# Mutating an antibody Fv against a thioredoxin family protein

The target was a thioredoxin family protein from Actinomycetota.

Target sequence: MRIDLLHVADCPNLVVSRDRVVMALGRAGAAATVHEREVTTPEEAERSGMSGSPTILIDGLDPFRGAGPSLTCRLYRSGDTVEGAPPLDALIEAFTR

Starting Fv, with VH and VL each numbered sequentially: VH: EVQLQESGPGLVKPSETLSLTCTVSGDFSKNDLYNWIRQPPGRALEWMGYIFGKTYTVYSLSLRSRITISRDTSKNQYSLRLSSVTAADTAMYYCALLVRGKKLKYYWGQGTTVTVSS VL: DIVLTQSPSSLSASVGDRVTITCRASESISDSFNDLLHWFQQKPGKAPKLLIYLADLLQSGVPSRFSGSGSGTDFTLTISSLQPEDFATYYCQQLYSGRMTFGQGTKLEIK

In silico complex, binder last:
Amino acid sequence: MRIDLLHVADCPNLVVSRDRVVMALGRAGAAATVHEREVTTPEEAERSGMSGSPTILIDGLDPFRGAGPSLTCRLYRSGDTVEGAPPLDALIEAFTR
Amino acid sequence: EVQLQESGPGLVKPSETLSLTCTVSGDFSKNDLYNWIRQPPGRALEWMGYIFGKTYTVYSLSLRSRITISRDTSKNQYSLRLSSVTAADTAMYYCALLVRGKKLKYYWGQGTTVTVSS
Amino acid sequence: DIVLTQSPSSLSASVGDRVTITCRASESISDSFNDLLHWFQQKPGKAPKLLIYLADLLQSGVPSRFSGSGSGTDFTLTISSLQPEDFATYYCQQLYSGRMTFGQGTKLEIK
Repeated sequence: MRIDLLHVADCPNLVVSRDRVVMALGRAGAAATVHEREVTTPEEAERSGMSGSPTILIDGLDPFRGAGPSLTCRLYRSGDTVEGAPPLDALIEAFTR
Repeated sequence: EVQLQESGPGLVKPSETLSLTCTVSGDFSKNDLYNWIRQPPGRALEWMGYIFGKTYTVYSLSLRSRITISRDTSKNQYSLRLSSVTAADTAMYYCALLVRGKKLKYYWGQGTTVTVSS
Repeated sequence: DIVLTQSPSSLSASVGDRVTITCRASESISDSFNDLLHWFQQKPGKAPKLLIYLADLLQSGVPSRFSGSGSGTDFTLTISSLQPEDFATYYCQQLYSGRMTFGQGTKLEIK
């Protein structure tokens, strides 16, 4: 399984997202290679499928329905809080599908 | 805390370029959206566009052929240029900062009226 | 662009009334995590004020009589017991496609 972590330059949520991907893979019992890629232009966002930073792709596909290509921050709501990184439980679920 | 203030000419002649500047007190962030929004007298709010980071702009489809938004991070300012104005461009113009973190916040300027008239 | 249609365009109500305003999007404005719709209040001569973000999250300092609901294409703002300071124009705004749009507004007047 291949995981791509797409992000913009200086994304403040990259470290948290990376840590959550690693933790979620461990909890799902999933083996994967993780690749981080910086996306810098709207054309690159379209080609890569980055729907805001950060975006997680599993074998080239976004497991979460996004609002289309974007270089801006991606919002991840969980209950009454909003974060800039995928929630751990959402990642675990996506990796066990 | 963030405060925004619009500045620029209140009167612009038809066919000329409307030019406004928004001065932001506080920290600029690459992750915030720096918007221009206008409101013609007695009418609905109209989102015009934003700038994200230094150069990434998104514009409304109706204005994209005439609008430029740019940013001067050294002066904590961003600007609006709208070319080929007509009477339909007479409006209150707002700058607005959308902060996208754990909670969403909008910070608005007071607004500045621009009249397009000969 | 995504069109937001508010209903009604205007209404009159009395203090203490329950008021409901709707916003319909021309296509879904929800993603896997968010309903990407905001509600604003605007009083004459003033900049708009954010009331509700992401369909149902109350902004700090906004009275609890304001609430939001909905998903997909259909969204509602409710004022449970109208107060004199609530007479204003209300706008929905979508943030889904990268190009934001506003609804046409709903003017709420005192009866």

All structures here were predicted, and every verdict on binding was computed from their interfaces rather than measured.

## VL S30Y

VL Ser30, in CDR-L1, hydrogen-bonded through its backbone to target Arg65. The mutant was far inferior by the score, and the starting Fv remained the running best. No reliable pose emerged; a bulky ring may have disturbed the loop.

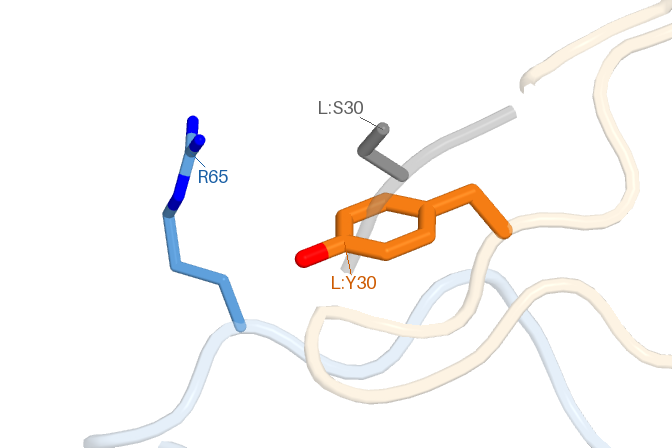
VL S30Y near target Arg65, with the old side chain gray, the new one orange and target residues blue. Dashes in these pictures mark polar contacts in a single prediction; the text goes by what most predictions agree on, which may be fewer bonds.

## VL F33Y

VL Phe33, in CDR-L1, packed against target Phe64, Tyr76, Pro87 and Ala90. Adding a hydroxyl was predicted to be very harmful. The mutant could not be placed confidently, but this largely nonpolar patch plausibly offered the hydroxyl little room and no partner.

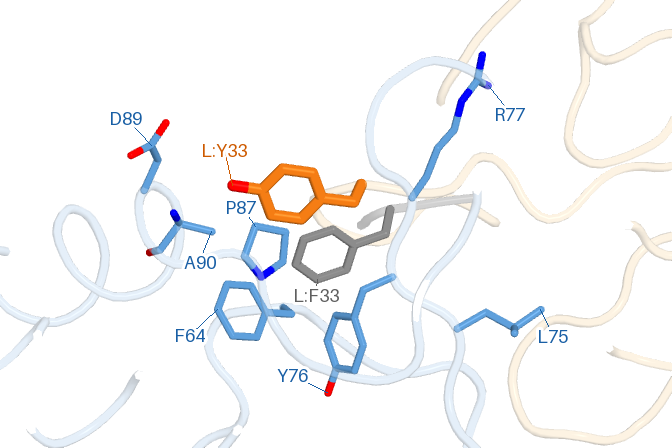
VL F33Y among target residues including Phe64, Tyr76, Pro87 and Ala90.

## VH K30H + VL Y96Q + VL S97V

VH Lys30, in CDR-H1, formed a salt bridge with target Asp10. In CDR-L3, VL Tyr96 rested on target Ala67, which VL Ser97 only grazed. The combination was inferior by the score, with an uncertain pose. Mostly neutral histidine would replace lysine's charge poorly, though no single mutation could be blamed.

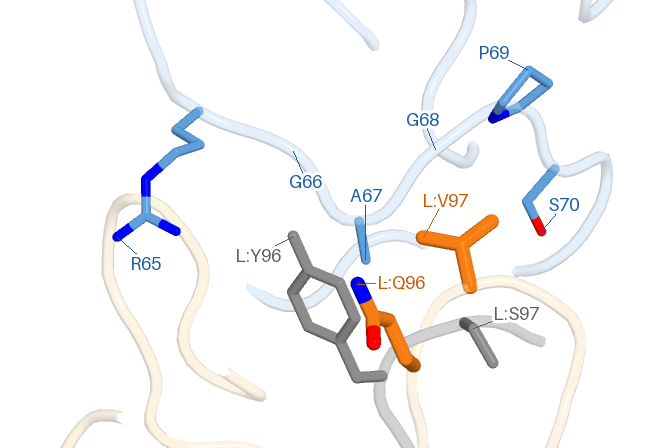
VL Y96Q + S97V, overlaid on the earlier pose, near target Gly66, Ala67 and Gly68.

## VL L57N

VL Leu57, in CDR-L2, lay against target Arg77 and Asp80. Asparagine was predicted to be very harmful and gave no dependable pose. Charged residues also have nonpolar carbons, which leucine probably covered better than a small amide could.

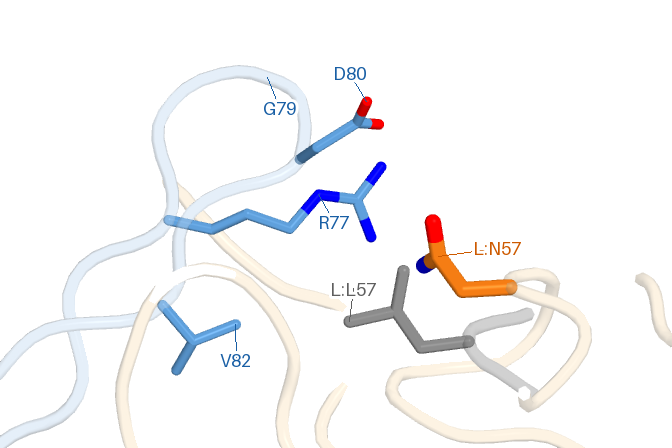
VL L57N beside target Arg77 and Asp80.

## VL S32Q

VL Ser32, in CDR-L1, nestled against target Phe64 and Arg65, making two hydrogen bonds to the Arg65 backbone. By the score, glutamine was far inferior. The pose was unresolved, but a longer side chain may not have suited so close an approach.

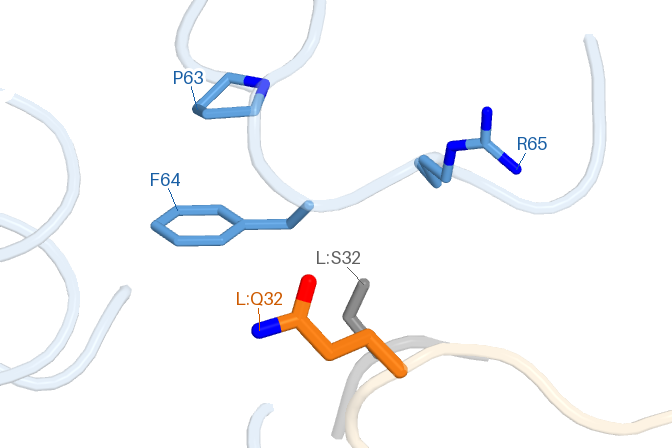
VL S32Q beside target Pro63, Phe64 and Arg65.

## VH Y50F + VH G101I + VL S32G

VH Tyr50, in CDR-H2, packed on target Thr72; VH Gly101, in CDR-H3, brushed target Val82; and VL Ser32 bonded to target Arg65. Together the mutations were predicted to be very harmful, and no trustworthy pose resulted. Glycine lacks serine's hydroxyl and loosens loops, but its effect was not isolated.

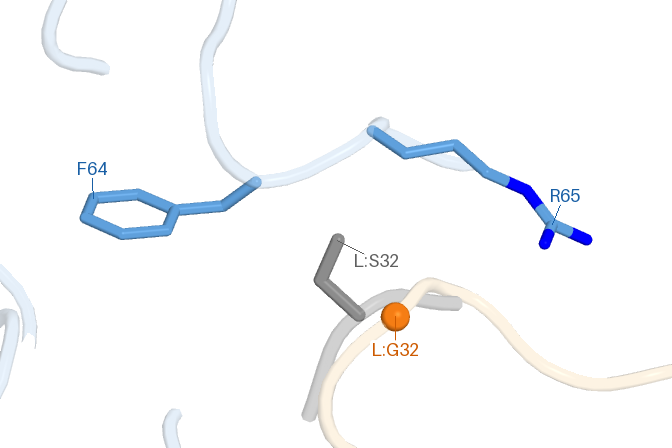
VL S32G beside target Phe64 and Arg65.

## VH K102L

VH Lys102, in CDR-H3, shared a backbone-to-backbone hydrogen bond with Val82 on a target strand. Leucine proved inferior by the score and left the pose uncertain. The old contact did not explain this, since leucine has the same backbone groups.

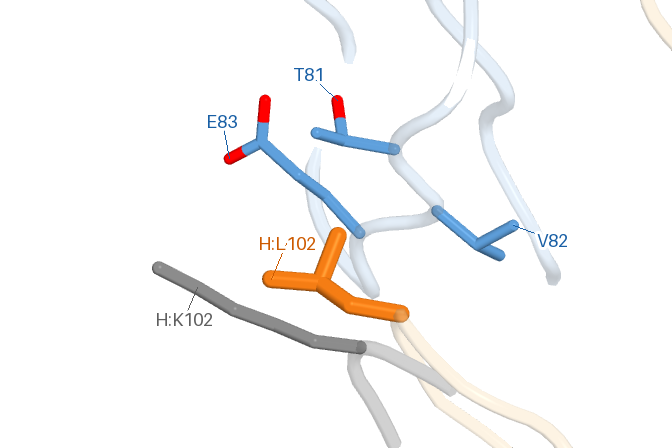
VH K102L, overlaid on the earlier pose, near target Thr81, Val82 and Glu83.

## VH Y50Q

The ring of VH Tyr50 leaned on target Thr72. Glutamine was predicted to be helpful, and this mutant became the running best. VH Gln50 hardly reached Thr72, while nearby VH Phe52 gained packing on target Val8. The benefit may therefore have come from CDR-H2 settling differently.

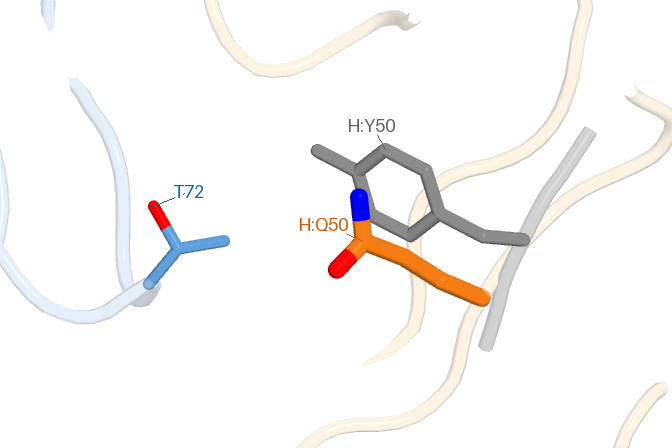
VH Y50Q beside target Thr72.

## VL F33Y + VL Y53H

VL Phe33 occupied the patch around target Phe64, and the framework residue VL Tyr53 skimmed target Val82. The pair was far inferior to the running best by the score, with no reliable pose. F33Y had done similar damage alone and could have accounted for the drop.

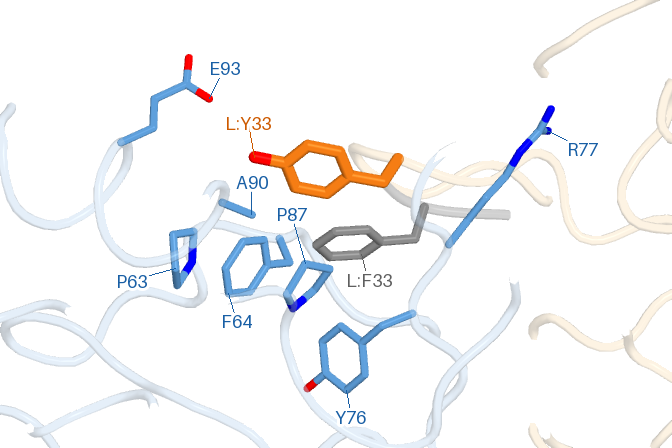
VL F33Y among target residues including Phe64, Tyr76, Pro87 and Ala90.

## VH N31F + VH Y56H

VH Asn31, in CDR-H1, touched target Pro12, while VH Tyr56, in CDR-H2, packed on target Thr40 and Leu71. This mutant was superior by the score and became the running best.

VH Phe31 spread across target Asp10, Cys11, Pro12 and Cys73, whereas VH His56 kept only Leu71. Elsewhere, VH Lys30, Phe52 and Arg100 lost packing on target Asp10, Val8 and Cys73, respectively. A broad ring suits nonpolar cysteine and proline surfaces and may have outweighed those losses, although the two mutations were tested together.

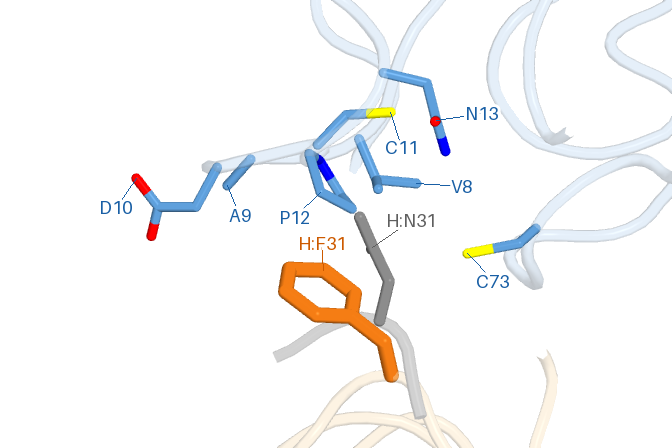
VH N31F near target residues including Asp10, Cys11, Pro12 and Cys73.

## VL F33Y + VL Y96V

VL Phe33 still sat in its nonpolar patch. VL Tyr96 packed on target Ala67 and hydrogen-bonded to the backbone of target Gly66. The predicted effect of replacing both was very harmful.

VL Tyr33 gained contact with target Arg77 but lost Ala90, and VL Val96 kept the Ala67 packing without the hydrogen bond. Despite some new contacts elsewhere, VH Lys30 lost its salt bridge and VH Arg100 its hydrogen bond to target Cys73. The added hydroxyl may have unseated the ring, consistent with the other F33Y mutants.

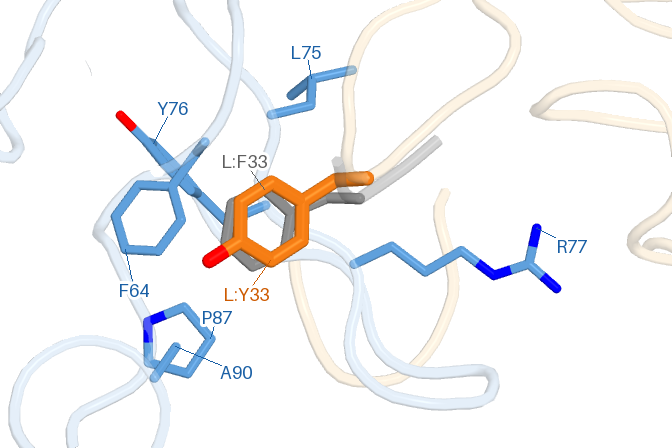
VL F33Y among target residues including Phe64, Tyr76, Arg77 and Ala90.

## VH F31V

VH Phe31 covered target Asp10, Cys11, Pro12 and Cys73. Valine was inferior by the score. It made no stable contact and the pose shifted, separating VH Lys30 from target Asp10 and VH Leu104 from target Leu75. Nonpolar character alone was apparently insufficient without the ring's reach.

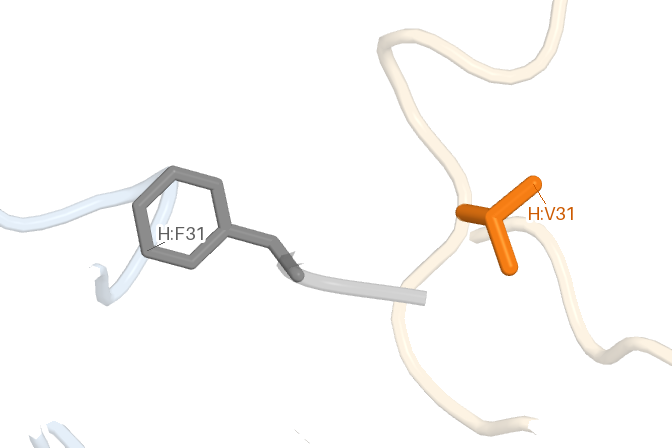
VH F31V, with the old binder overlaid on the new pose and no target residue close enough to draw.

## VL L95E

VL Leu95, in CDR-L3, had no consistent contact with the target. Glutamate was predicted to be helpful and was carried into the running best. It only grazed target Leu75, so the contacts left the gain unexplained.

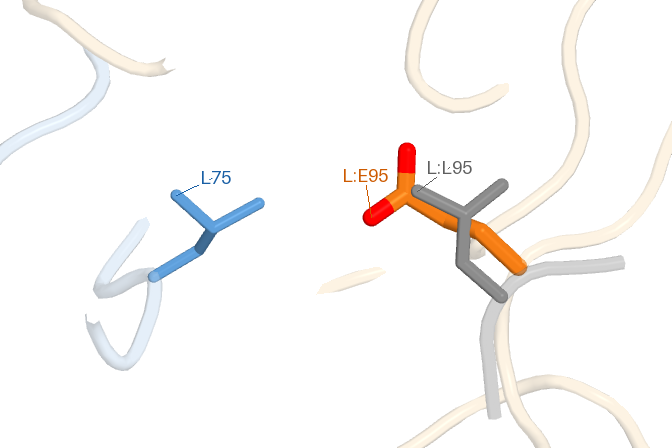
VL L95E near target Leu75.

## VH L104R

VH Leu104, in CDR-H3, packed on target Leu75. The score rated arginine inferior. VH Arg104 scarcely touched Leu75, and its charge probably suited this nonpolar neighbor poorly.

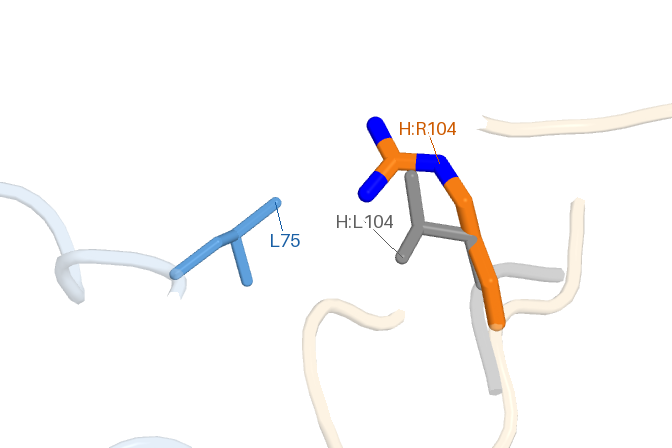
VH L104R near target Leu75.

## VH Q50Y + VH H56Y + VH L104I

VH Gln50 by now had no lasting target contact, VH His56 packed on target Pro42 and Leu71, and VH Leu104 met target Leu75. The triple mutant was superior by the score and took over as the running best.

Both restored tyrosines packed on target Thr72, and VH Tyr56 retained Pro42 and Leu71. VH Ile104 made only glancing contact with Leu75, suggesting that tight packing there was dispensable. The tyrosines may have supplied the gain, but none of the mutations was isolated. Since Y50Q had earlier been favored, the preference at that position may have depended on the surrounding residues.

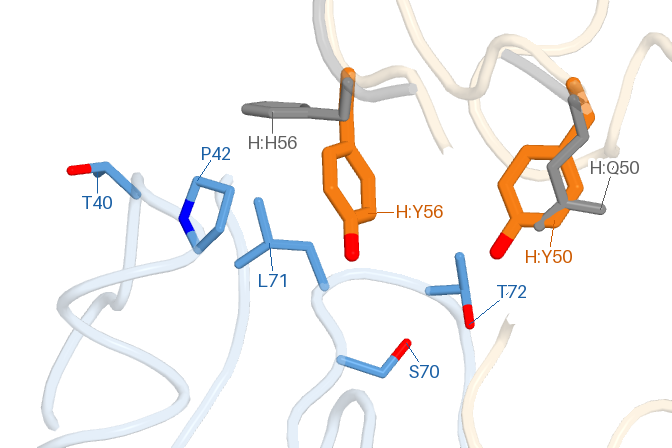
VH H56Y + Q50Y near target residues including Pro42, Leu71 and Thr72.

## VH R100Y + VL D31N + VL Y96F

VH Arg100, in CDR-H3, hydrogen-bonded to target Thr72 and the Cys73 backbone and packed on Leu75. VL Asp31, in CDR-L1, touched target Gly66, and VL Tyr96 touched target Ala67. This set was predicted to be very harmful and yielded no credible pose. Tyrosine would struggle to reproduce arginine's hydrogen bonds, though the VL mutations may also have contributed.

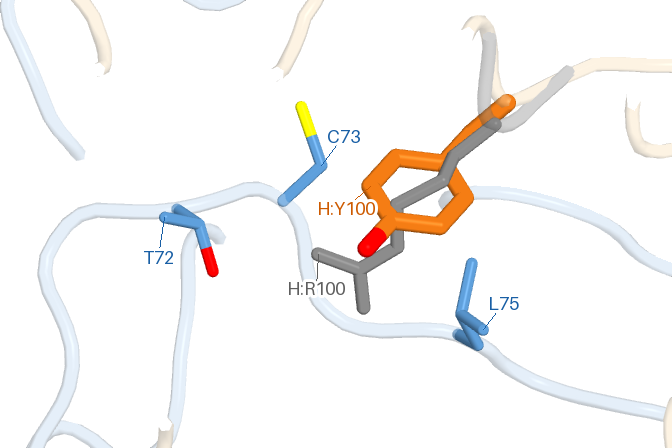
VH R100Y, overlaid on the earlier pose, near target Thr72, Cys73 and Leu75.

## The overall best design

The best design was the VH Q50Y + H56Y + L104I mutant. With both tyrosines restored, it differed from the start by VH N31F + VH L104I + VL L95E. It was far superior to the start by the score, and its interface was predicted with confidence.

Final Fv: VH: EVQLQESGPGLVKPSETLSLTCTVSGDFSKFDLYNWIRQPPGRALEWMGYIFGKTYTVYSLSLRSRITISRDTSKNQYSLRLSSVTAADTAMYYCALLVRGKKIKYYWGQGTTVTVSS VL: DIVLTQSPSSLSASVGDRVTITCRASESISDSFNDLLHWFQQKPGKAPKLLIYLADLLQSGVPSRFSGSGSGTDFTLTISSLQPEDFATYYCQQEYSGRMTFGQGTKLEIK

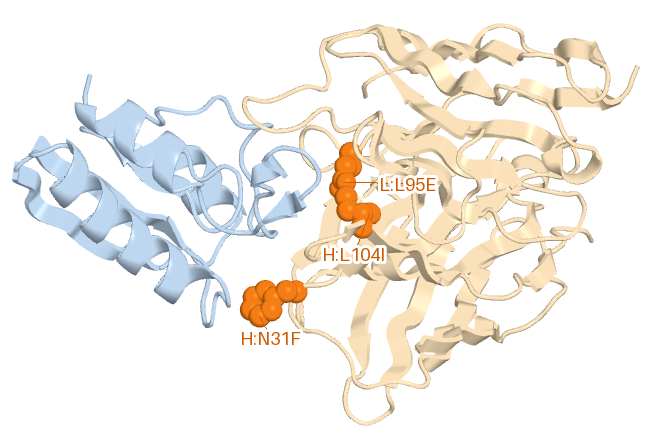
The final complex, with the target pale blue, the binder pale orange and side chains that differ from the start as orange spheres.

## What this target wants from a binder

On VL, the predictions favored Phe33 against target Phe64, Tyr76, Pro87 and Ala90, and a small serine at position 32 for bonding to the target's Arg65 backbone. They also favored keeping VL Ser30 and Leu57, and placing glutamate at VL position 95 for unclear reasons. VL Asn34 and Asp56, never mutated, supplied hydrogen bonds and a salt bridge around target Arg77.

On VH, they favored a large nonpolar ring at position 31 over the target's Cys11, Pro12 and Cys73. The best model also had VH Lys30 paired with target Asp10, aromatic residues at VH positions 50, 52 and 56 around target Leu71 and Thr72, and VH Arg100 donating hydrogen bonds. Position 104 appeared to prefer an aliphatic side chain.

The changes predicted to be most harmful on their own were tyrosine at VL position 30 or 33, glutamine at VL 32 and asparagine at VL 57. Valine at VH 31, leucine at VH 102 and arginine at VH 104 were also disfavored.